Notes on a minibinder for a Veillonella BppU N-terminal domain-containing protein

The residue that stands out at this site is a tyrosine in a loop of the target, flanked on both sides by acids. The target is a BppU N-terminal domain-containing protein from Veillonella, and the binder is a minibinder that meets it with its first helix and a set of strands. Every structure and every ranking described here was computed; nothing was measured at the bench.

Target sequence: MAKKGKSHAAEYDFTLDQGSDYRFQLEIYNSDDTPKDITKNTYVCKIRRDAEDEEVLTEAVATIISNNIVEFHFRDEDTGNIDTDGLNYQELTEATYDILQITPDGEVTRLVNGFCSVSPGISYH
Starting binder sequence: MDRRRYEEEFRRNLRRASRILREEAKEYNDDDVSVREELKINIEKDRYSIRIYIDRRDDDGGISRRFIEFFVSMNEDGDLIILRSDEGEEEQ

This is the structural model for those sequences.
Amino acid sequence: MAKKGKSHAAEYDFTLDQGSDYRFQLEIYNSDDTPKDITKNTYVCKIRRDAEDEEVLTEAVATIISNNIVEFHFRDEDTGNIDTDGLNYQELTEATYDILQITPDGEVTRLVNGFCSVSPGISYH
Amino acid sequence: MDRRRYEEEFRRNLRRASRILREEAKEYNDDDVSVREELKINIEKDRYSIRIYIDRRDDDGGISRRFIEFFVSMNEDGDLIILRSDEGEEEQ
């Protein structure tokens, strides 16, 4: 049975270099293109081997840096600690992630999803 | 253009842009450069933009920014369509 209708989440793919910091930002707007006040929301960004896997490979630190901007930071210690034990590098070439927005009322919205590739850190072997 | 080809081309363009800017950043001292990505989303519309930057500190302490930005729409079937892409440089 073919899937109909994709989530309205934005799609973006990125690469993490093991042992390096990585940052990106979401800038969020209302339907009339005015900045949306997000300061009371919570944001979550987790990376998994695939969408059905309960194991989280790593999680970004989310920081609201202005009224309508949240930054996700994968710290160098977290990217360096991604568990590749039991996997070869070729099997971990495309992990998945999403970004969830959680309102004070507990309403959850997926804003972004995509793939994350993990590149091995040569200096930390 | 079928749906699968749109999605493959879209992902390829984003990965290429990110790679180009990250390779450019390696030509500078870490203290003088940063690479960032930013998504601008409208929560009630099926469109967004993705901007990838390199910021550099120049000799006079100012910040210059080079960017590649894609403007994306999602149609009723969920296909991602790149409406336009811009490249540029600006002072911060």
């Amino acid at each position: 049975m073919a899937k109909k209708g994709k989530s309205h989440a934005a799609e973006y793919d990125f690469t993490l270099d093991q042992g390096s910091d990585y940052r990106f930002q979401l800038e969020i707007y209302n339907s009339d293109d005015t900045p949306k006040d997000i300061t009371k929301n919570t944001y979550v960004c987790k990376i998994r081997r695939d969408a059905e896997d309960e194991e989280v490979l790593t999680e970004a630190v989310a920081t609201i840096i202005s009224n309508n901007i949240v930054e996700f930071h994968f710290r160098d210690e977290d990217t360096g600690n991604i568990d590749t034990d039991g996997l070869n590098y070729q099997e971990l070439t495309e992990a998945t992630y999403d970004i969830l927005q959680i309102t004070p009322d507990g309403e959850v919205t997926r804003l972004v999803n995509g793939f994350c590739s993990v590149s091995p850190g040569i200096s930390y072997h | 253009m079928d749906r699968r080809r749109y999605e493959e081309e879209f992902r390829r363009n984003l990965r290429r842009a990110s790679r180009i800017l990250r390779e450019e950043a390696k030509e500078y001292n870490d203290d003088d450069v940063s690479v960032r990505e930013e998504l601008k989303i409208n929560i009630e519309k099926d469109r967004y933009s993705i901007r990838i930057y390199i910021d550099r500190r120049d000799d006079d302490g100012g910040i210059s920014r080079r960017f590649i930005e894609f403007f994306v729409s999602m149609n009723e079937d969920g296909d991602l369509i790149i409406l336009r892409s811009d490249e540029g440089e600006e002072e911060q």

The tyrosine is target Tyr12, between Glu11 and Asp13. In the starting model, binder Leu39 and Ile50 packed on it and Glu37 hydrogen-bonded to it. On the helix, binder Arg11 and Arg15 formed salt bridges with the neighboring acids. The binder's first strand paired with the target strand running from Tyr22 to Tyr29, and Ile43 and Lys45 reached the loop beyond it. This starting design was the first current lead.

The first candidate was Arg36→Ala + Glu37→Lys + Glu38→Asp, all on the first strand. Arg36 only grazed target Arg23 and Gln25. Glu37 hydrogen-bonded to and packed on target Tyr12 and Tyr22, and Glu38 lay against target Glu27, an uneasy pairing of like charges. The candidate came out far behind in the prediction, and the lead stayed. The model offered no trustworthy placement, so no new contacts can be read. One possible reason is that Lys37 brought positive charge near target Arg23, but the three substitutions cannot be separated.

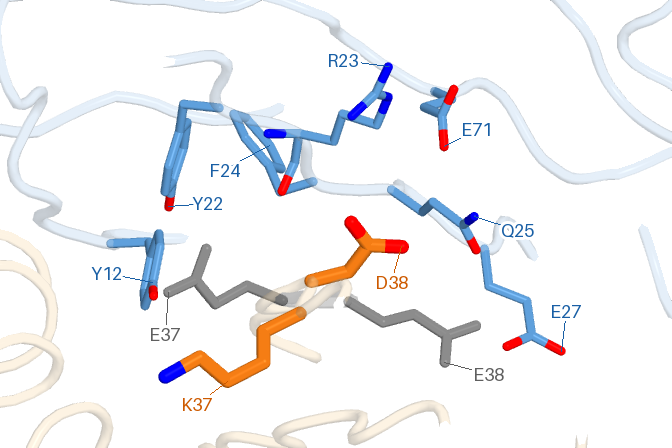
Glu37→Lys and Glu38→Asp laid onto the earlier design's pose, with the old side chains gray, the new ones orange and target residues, including Tyr12, Tyr22, Arg23 and Glu27, blue. Each close-up shows one of several predicted models, with close polar atoms joined by dashes; the text counts only contacts that most of the models share.

Next came Glu38→Ser + Ile41→Leu. Glu38 still faced target Glu27, while Ile41 packed on target Leu111 and paired through its backbone with Glu27 and Tyr29. The candidate was level with the current lead in the prediction, so neither substitution was kept. Ser38 packed on target Gln25 and Glu27 and hydrogen-bonded to Glu27; Leu41 kept the backbone pairing and packed on Leu26 as well as Leu111. Leucine and isoleucine are similar in size and greasiness, which probably explains why so little changed there.

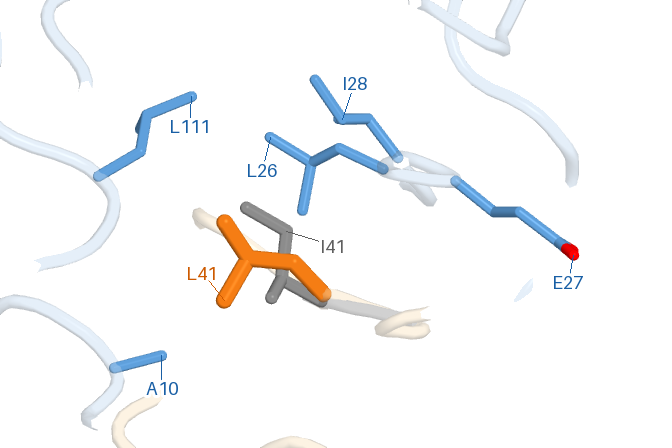
Ile41→Leu beside target residues Leu26, Glu27, Ile28 and Leu111.

Arg3→Glu + Tyr48→Met paired a helix position with one on the second strand. Arg3 sat near target Lys6, like charge facing like. Tyr48 packed on target Ala10, and its side chain hydrogen-bonded to the backbone of Glu11. This candidate underperformed in silico, and the lead stood. Its pose was too uncertain to show replacement contacts. Methionine has no hydroxyl with which to remake the tyrosine's hydrogen bond, a plausible cause, though Arg3→Glu changed at the same time.

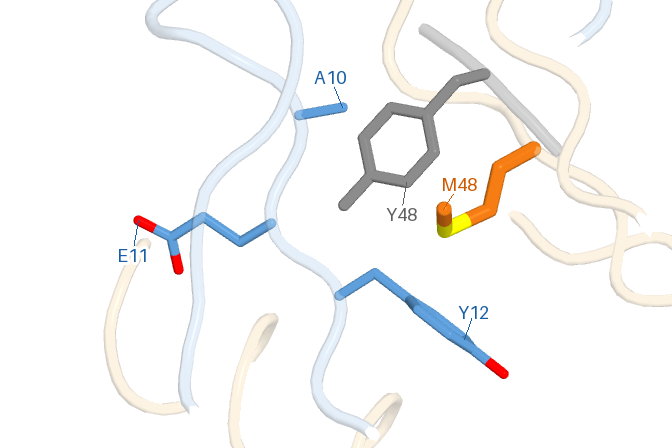
Tyr48→Met beside target residues Ala10, Glu11 and Tyr12.

In Glu37→His + Lys45→Tyr, the first position again held the glutamate that touched target Tyr12 and Tyr22. Lys45, in the loop after the strand, formed a salt bridge with target Asp33 and hydrogen-bonded to the backbone of Ser31. The modelled interaction became much weaker, and the lead was unchanged. No reliable pose emerged. Tyrosine cannot supply the positive charge that lysine offered Asp33, which may have contributed; the part played by His37 is unclear.

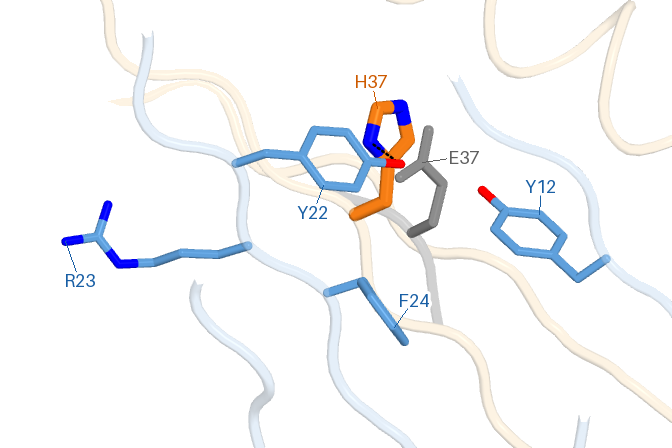
Glu37→His beside target residues Tyr12, Tyr22, Arg23 and Phe24.

Arg11→Leu + Glu37→Arg changed the helix and the strand together. Arg11 made salt bridges with target Glu11 and Asp13 and packed on Phe115; Glu37 had the tyrosine contacts already described. The pair was predicted to destabilize the complex severely, so the lead remained. Again the new contacts could not be read with confidence. Leucine cannot pair with acids, and Arg37 would place positive charge near target Arg23. Either could have hurt, and this candidate does not say which did.

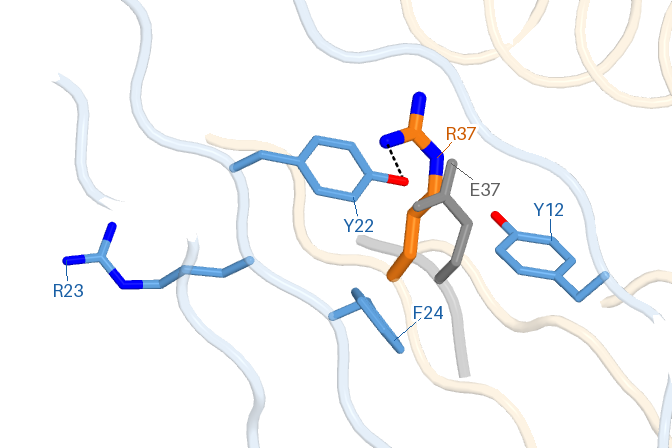
Glu37→Arg beside target residues Tyr12, Tyr22, Arg23 and Phe24.

Phe10→His + Val35→Asp + Met74→Thr touched positions with little hold on the target. Phe10, on the helix, brushed Glu11; Val35, in a loop, had no steady contact; Met74, on the third strand, grazed His8 and Ala9. Even so, the candidate fell far behind in the prediction and was set aside. The model could not place it dependably. Such thin starting contacts do not explain so large a drop.

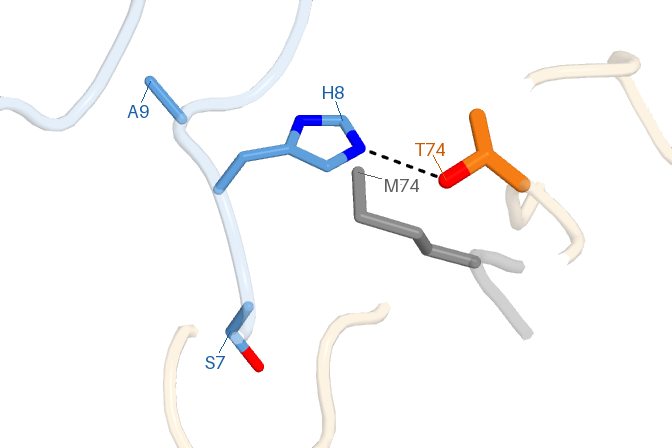
Met74→Thr beside target residues Ser7, His8 and Ala9.

Leu14→Phe + Glu38→Asp + Lys40→Gln followed. Leu14, on the helix, lightly touched target Glu11 and Tyr12. Glu38 was close to target Glu27, and Lys40 packed on Glu27 and Tyr29. The candidate was predicted to destabilize the complex, and the current lead held. No dependable new contacts were available. Glutamine gives up the positive charge that lysine held beside Glu27, a possible cost, but it cannot be isolated from the other two changes.

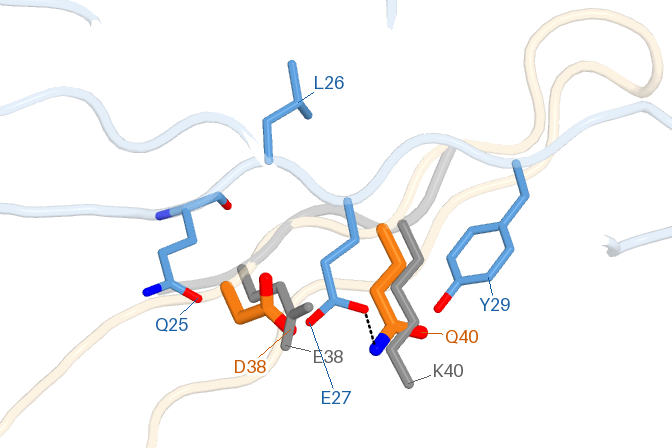
Glu38→Asp and Lys40→Gln beside target residues Gln25, Leu26, Glu27 and Tyr29.

Leu39→Met + Met74→Lys came next. Leu39, in the middle of the first strand, packed on target Tyr12, Leu26 and Val112; Met74 only skimmed His8 and Ala9. This candidate outperformed the lead in silico and replaced it, with both substitutions carried forward. Met39 kept its backbone pairing with target Gln25 and Glu27 and extended its packing to Ala10 and Phe24. Lys74 hydrogen-bonded to the backbone of Ser7 and Ala9 and formed a salt bridge with Glu11. Methionine's long, flexible, greasy side chain suits this pocket, and lysine's charge suits the acid; their shares of the gain are unknown.

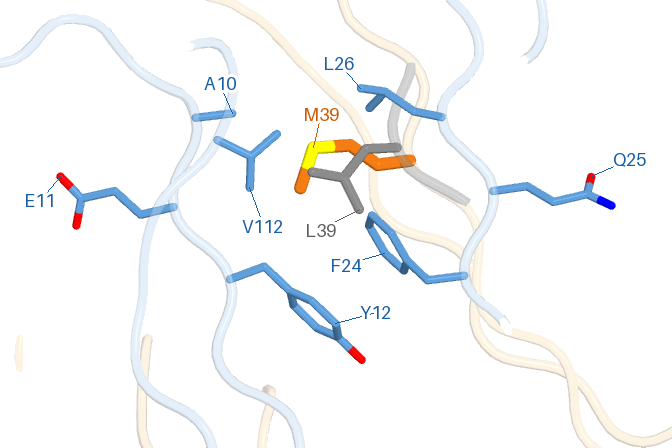
Leu39→Met beside target residues Ala10, Tyr12, Phe24, Leu26 and Val112.

On that new lead, Glu7→Asp + Lys74→Asn was tried. Glu7, on the helix, lay near target Glu11 with matching charge, and Lys74 had the salt bridge and hydrogen bonds just described. The prediction showed no real change, so the lead kept Glu7 and Lys74. Asp7 was still near Glu11, while Asn74 merely brushed His8. The salt bridge at position 74 therefore seems dispensable, unless the other substitution masked its loss.

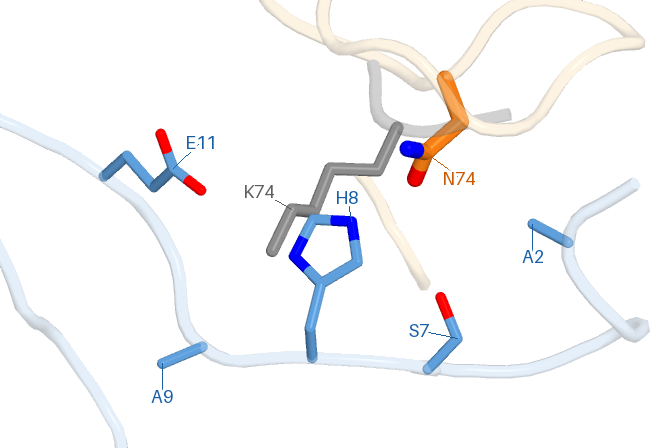
Lys74→Asn beside target residues Ser7, His8, Ala9 and Glu11.

Arg11→Asn + Ile41→Leu + Tyr48→Leu changed one helix position and two strand positions. Arg11 had its salt bridges to target Glu11 and Asp13, Ile41 packed on Leu26, Ile28 and Leu111, and Tyr48 held Ala10 and the backbone of Glu11. The modelled interaction grew far weaker, and the lead was retained. The resulting pose could not be trusted. Losing arginine's charge and tyrosine's hydroxyl are both reasonable suspects. Ile41→Leu is a less likely one, having earlier gone through without a clear penalty.

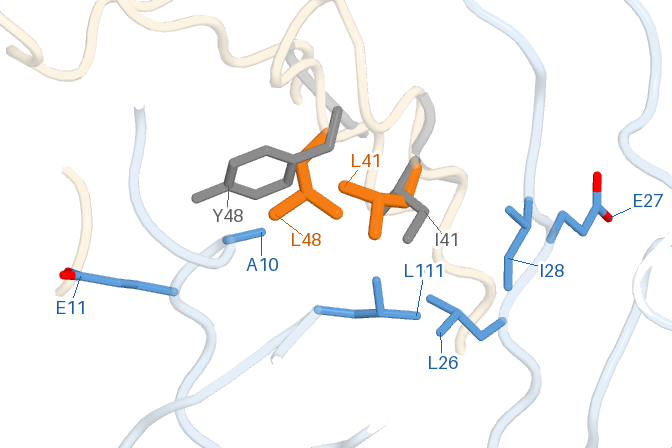
Ile41→Leu and Tyr48→Leu beside target residues Ala10, Glu11, Leu26, Ile28 and Leu111.

Lys45→Glu + Ile50→Tyr returned to the loop and the second strand. Lys45 bridged to target Asp33 and hydrogen-bonded to the backbone of Ser31; Ile50 packed on Tyr12. This one came out behind in the prediction and was not adopted. Glu45 packed on Ser31 but could not pair with Asp33, though binder Arg47 now did. Tyr50 still packed on Tyr12. Salt bridges from Arg11 to Glu11, and from Arg15 to Asp13 and Glu94, disappeared. Less favorable charge pairing is the likeliest reading.

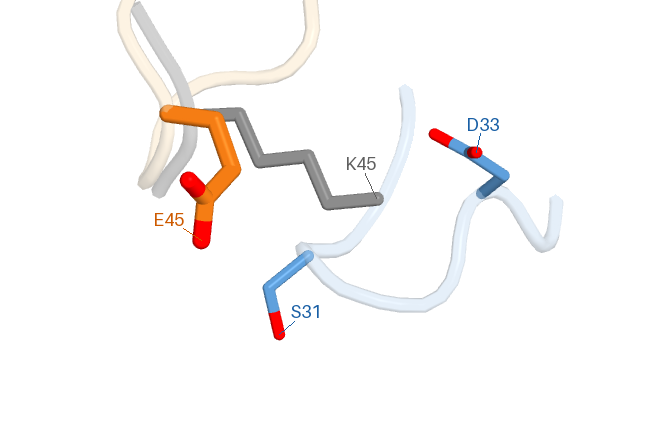
Lys45→Glu beside target residues Ser31 and Asp33.

Ile41→Leu + Leu80→Phe followed. Ile41 packed on target Leu26, Ile28 and Leu111, and Leu80, on the fourth strand, on Glu11. The candidate came out ahead in the prediction, becoming the current lead with both substitutions included. Leu41 kept Leu26, Leu111 and its backbone pairing. Phe80 spread across Ala9, Ala10 and Glu11, perhaps because its broad ring offers more surface. Arg47 gained a salt bridge with Asp33 as Lys45 lost one, and Ile43 lost packing on Ile28 and Lys36. The gain belongs to the pair.

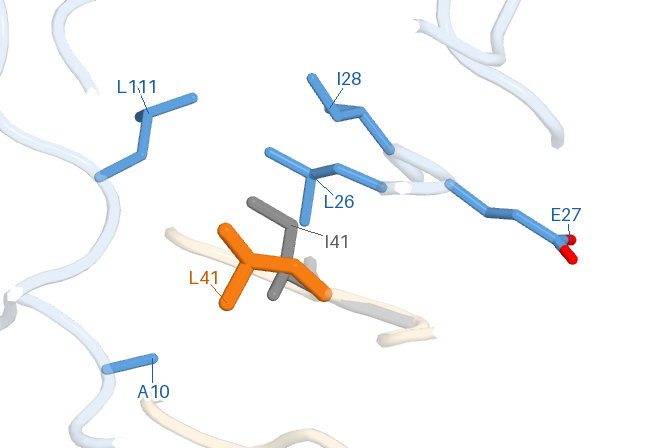
Ile41→Leu beside target residues Leu26, Glu27, Ile28 and Leu111.

Against this lead stood Arg36→Ser + Glu37→Gly + Asp46→Asn. Arg36 grazed target Gln25, Glu37 contacted Tyr12, Tyr22 and Phe24, and Asp46, in the loop, brushed His8. The candidate neither gained nor lost appreciably in silico, so the lead was left alone. Ser36 packed on Arg23, and Asn46 still only touched His8. Gly37 gave up the side-chain contacts but held backbone hydrogen bonds with Arg23 and Gln25. That pairing may have cushioned the loss.

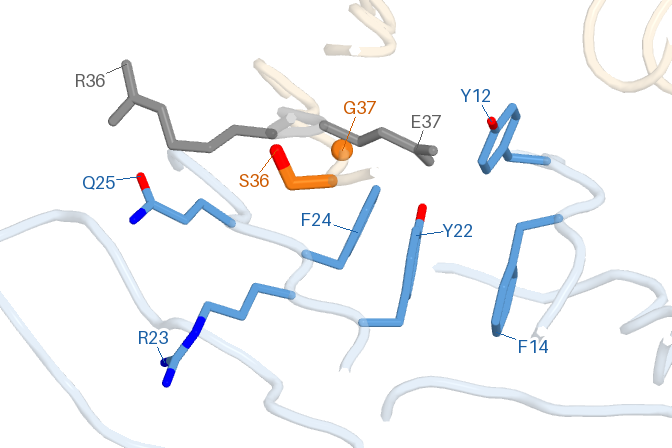
Glu37→Gly and Arg36→Ser beside target residues Tyr12, Tyr22, Arg23, Phe24 and Gln25.

Phe10→Tyr + Leu14→Ile + Glu37→Gly combined two helix positions with the strand glycine. Phe10 barely met target Glu11, Leu14 barely met Tyr12, and Glu37 still had its contacts with the tyrosines and Phe24. The candidate was predicted to stabilize the complex by a large margin and became the lead, bringing all three substitutions with it. Tyr10 packed on Glu11 and hydrogen-bonded to its backbone, Ile14 packed on Tyr12, and Gly37 again paired with Arg23 and Gln25 through its backbone. Tyrosine's hydroxyl adds polarity that phenylalanine lacks, a likely help, but the credit remains shared.

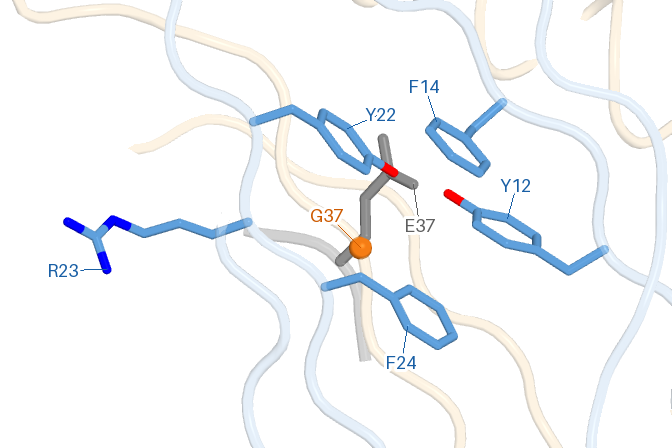
Glu37→Gly beside target residues Tyr12, Tyr22, Arg23 and Phe24.

Ile43→Arg + Tyr53→Ile was built on the new lead. Ile43, in the loop after the first strand, packed on target Asn30 and Lys36 and paired through its backbone with Tyr29. Tyr53, on the second strand, had no steady contact. The candidate trailed far behind in the prediction, leaving the lead in place. The variant had no dependable pose. Arg43 would bring positive charge toward Lys36 in place of a greasy side chain, a likely fault.

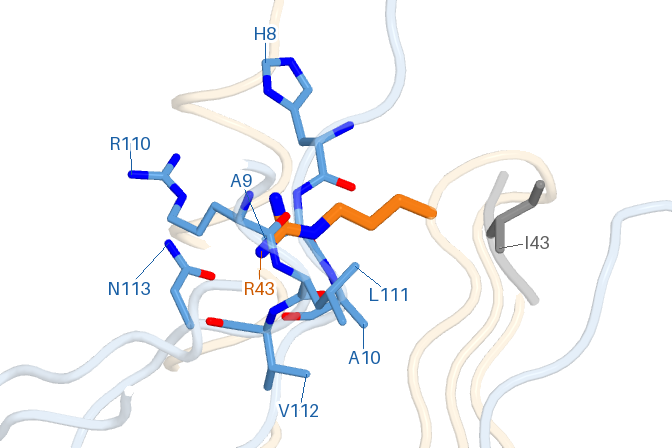
Ile43→Arg laid onto the earlier design's pose, beside target residues His8, Ala10, Arg110 and Leu111.

Glu38→Ser + Ile43→Arg + Arg84→Gly put the same arginine in different company. Glu38 now only skimmed target Phe24 and Gln25, Ile43 had the contacts just given, and Arg84, on the fourth strand, had none that lasted. The complex was predicted to be strongly destabilized, and the lead did not change. The new interface could not be resolved. Repulsion between Arg43 and Lys36 again fits, without being proven.

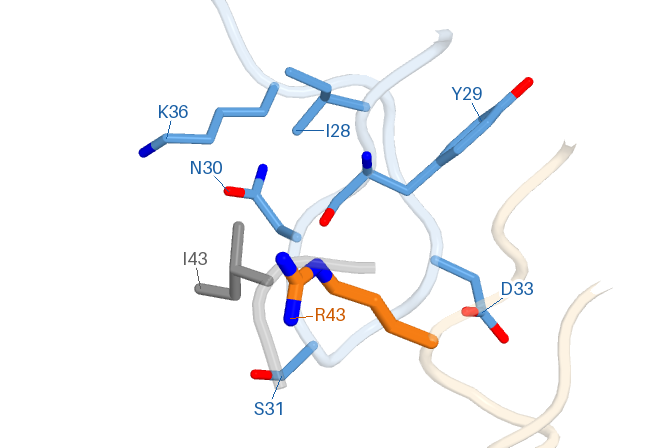
Ile43→Arg laid onto the earlier design's pose, beside target residues Tyr29, Asn30, Ser31, Asp33 and Lys36.

With Arg36→Ser + Glu38→Ser + Asp46→Asn, Arg36 packed on target Arg23 despite their like charges, Glu38 had only light contact, and Asp46 had no steady contact. The candidate matched the lead in the prediction without displacing it. Ser36 still packed on Arg23, Ser38 packed on Gln25, and Asn46 remained unattached. Lys45 regained a hydrogen bond to the backbone of Ser31, while Ile43 lost its pairing with Tyr29. Small polar side chains appear tolerable at these edge positions.

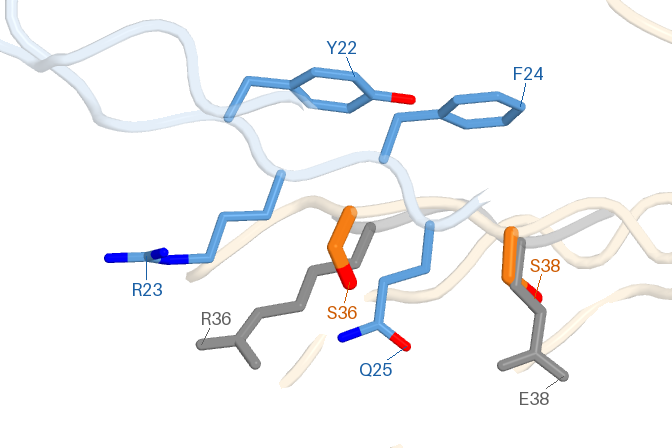
Arg36→Ser and Glu38→Ser beside target residues Tyr22, Arg23, Phe24 and Gln25.

Ile43→Arg + Ser85→Glu joined the loop position to one on the fourth strand. Ile43 packed on target Asn30 and Lys36 and paired with Tyr29, whereas Ser85 had no lasting contact. The candidate underperformed by a wide margin in silico, and the lead was kept. No firm pose showed where the new side chains went. Positive charge near Lys36 is once more the simplest inference, though Glu85 cannot be excluded.

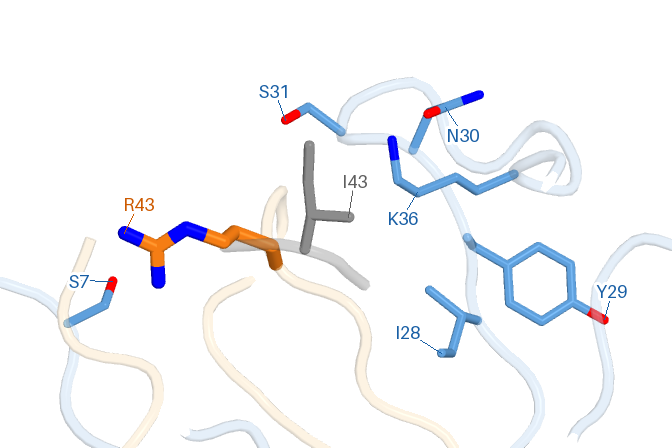
Ile43→Arg laid onto the earlier design's pose, beside target residues Tyr29, Asn30, Ser31 and Lys36.

The overall best was therefore the candidate that introduced Tyr10, Ile14 and Gly37, on top of the earlier Met39, Leu41, Lys74 and Phe80. It is predicted to be far better than the starting design, with a confidently modelled interface.

Final binder sequence: MDRRRYEEEYRRNIRRASRILREEAKEYNDDDVSVRGEMKLNIEKDRYSIRIYIDRRDDDGGISRRFIEFFVSKNEDGDFIILRSDEGEEEQ

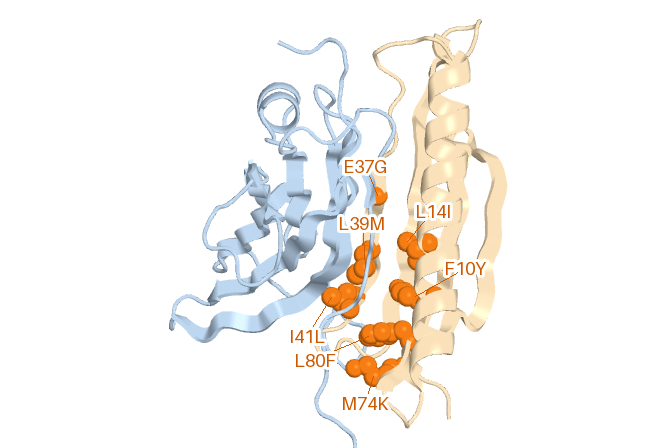
The whole final complex, with the target pale blue, the binder pale orange and the side chains that differ from the start shown as orange spheres.

The predictions favor a binder that surrounds target Tyr12 with greasy side chains and answers the nearby acids with positive charge. On the helix, that means arginines at binder positions 11 and 15 facing Glu11, Asp13 and Glu94, with Tyr10 and Ile14 beside them. Both replacements of Arg11 fell far behind, though always in company. On the first strand, Met39 and a leucine or isoleucine at 41 suit the greasy stretch around Leu26, while Gly37 can rely on backbone pairing. Lysine, arginine and histidine at 37 all accompanied large predicted losses. Serine looks acceptable at 36 and probably at 38. At 43 a greasy residue is favored, and arginine is best avoided: it did badly with every set of partners. Tyr48 and Phe80 suit the Ala10 and Glu11 surface, and Lys45 seems safer than glutamate or tyrosine near Asp33. Because substitutions were tested in groups, these remain predicted preferences, not proven rules.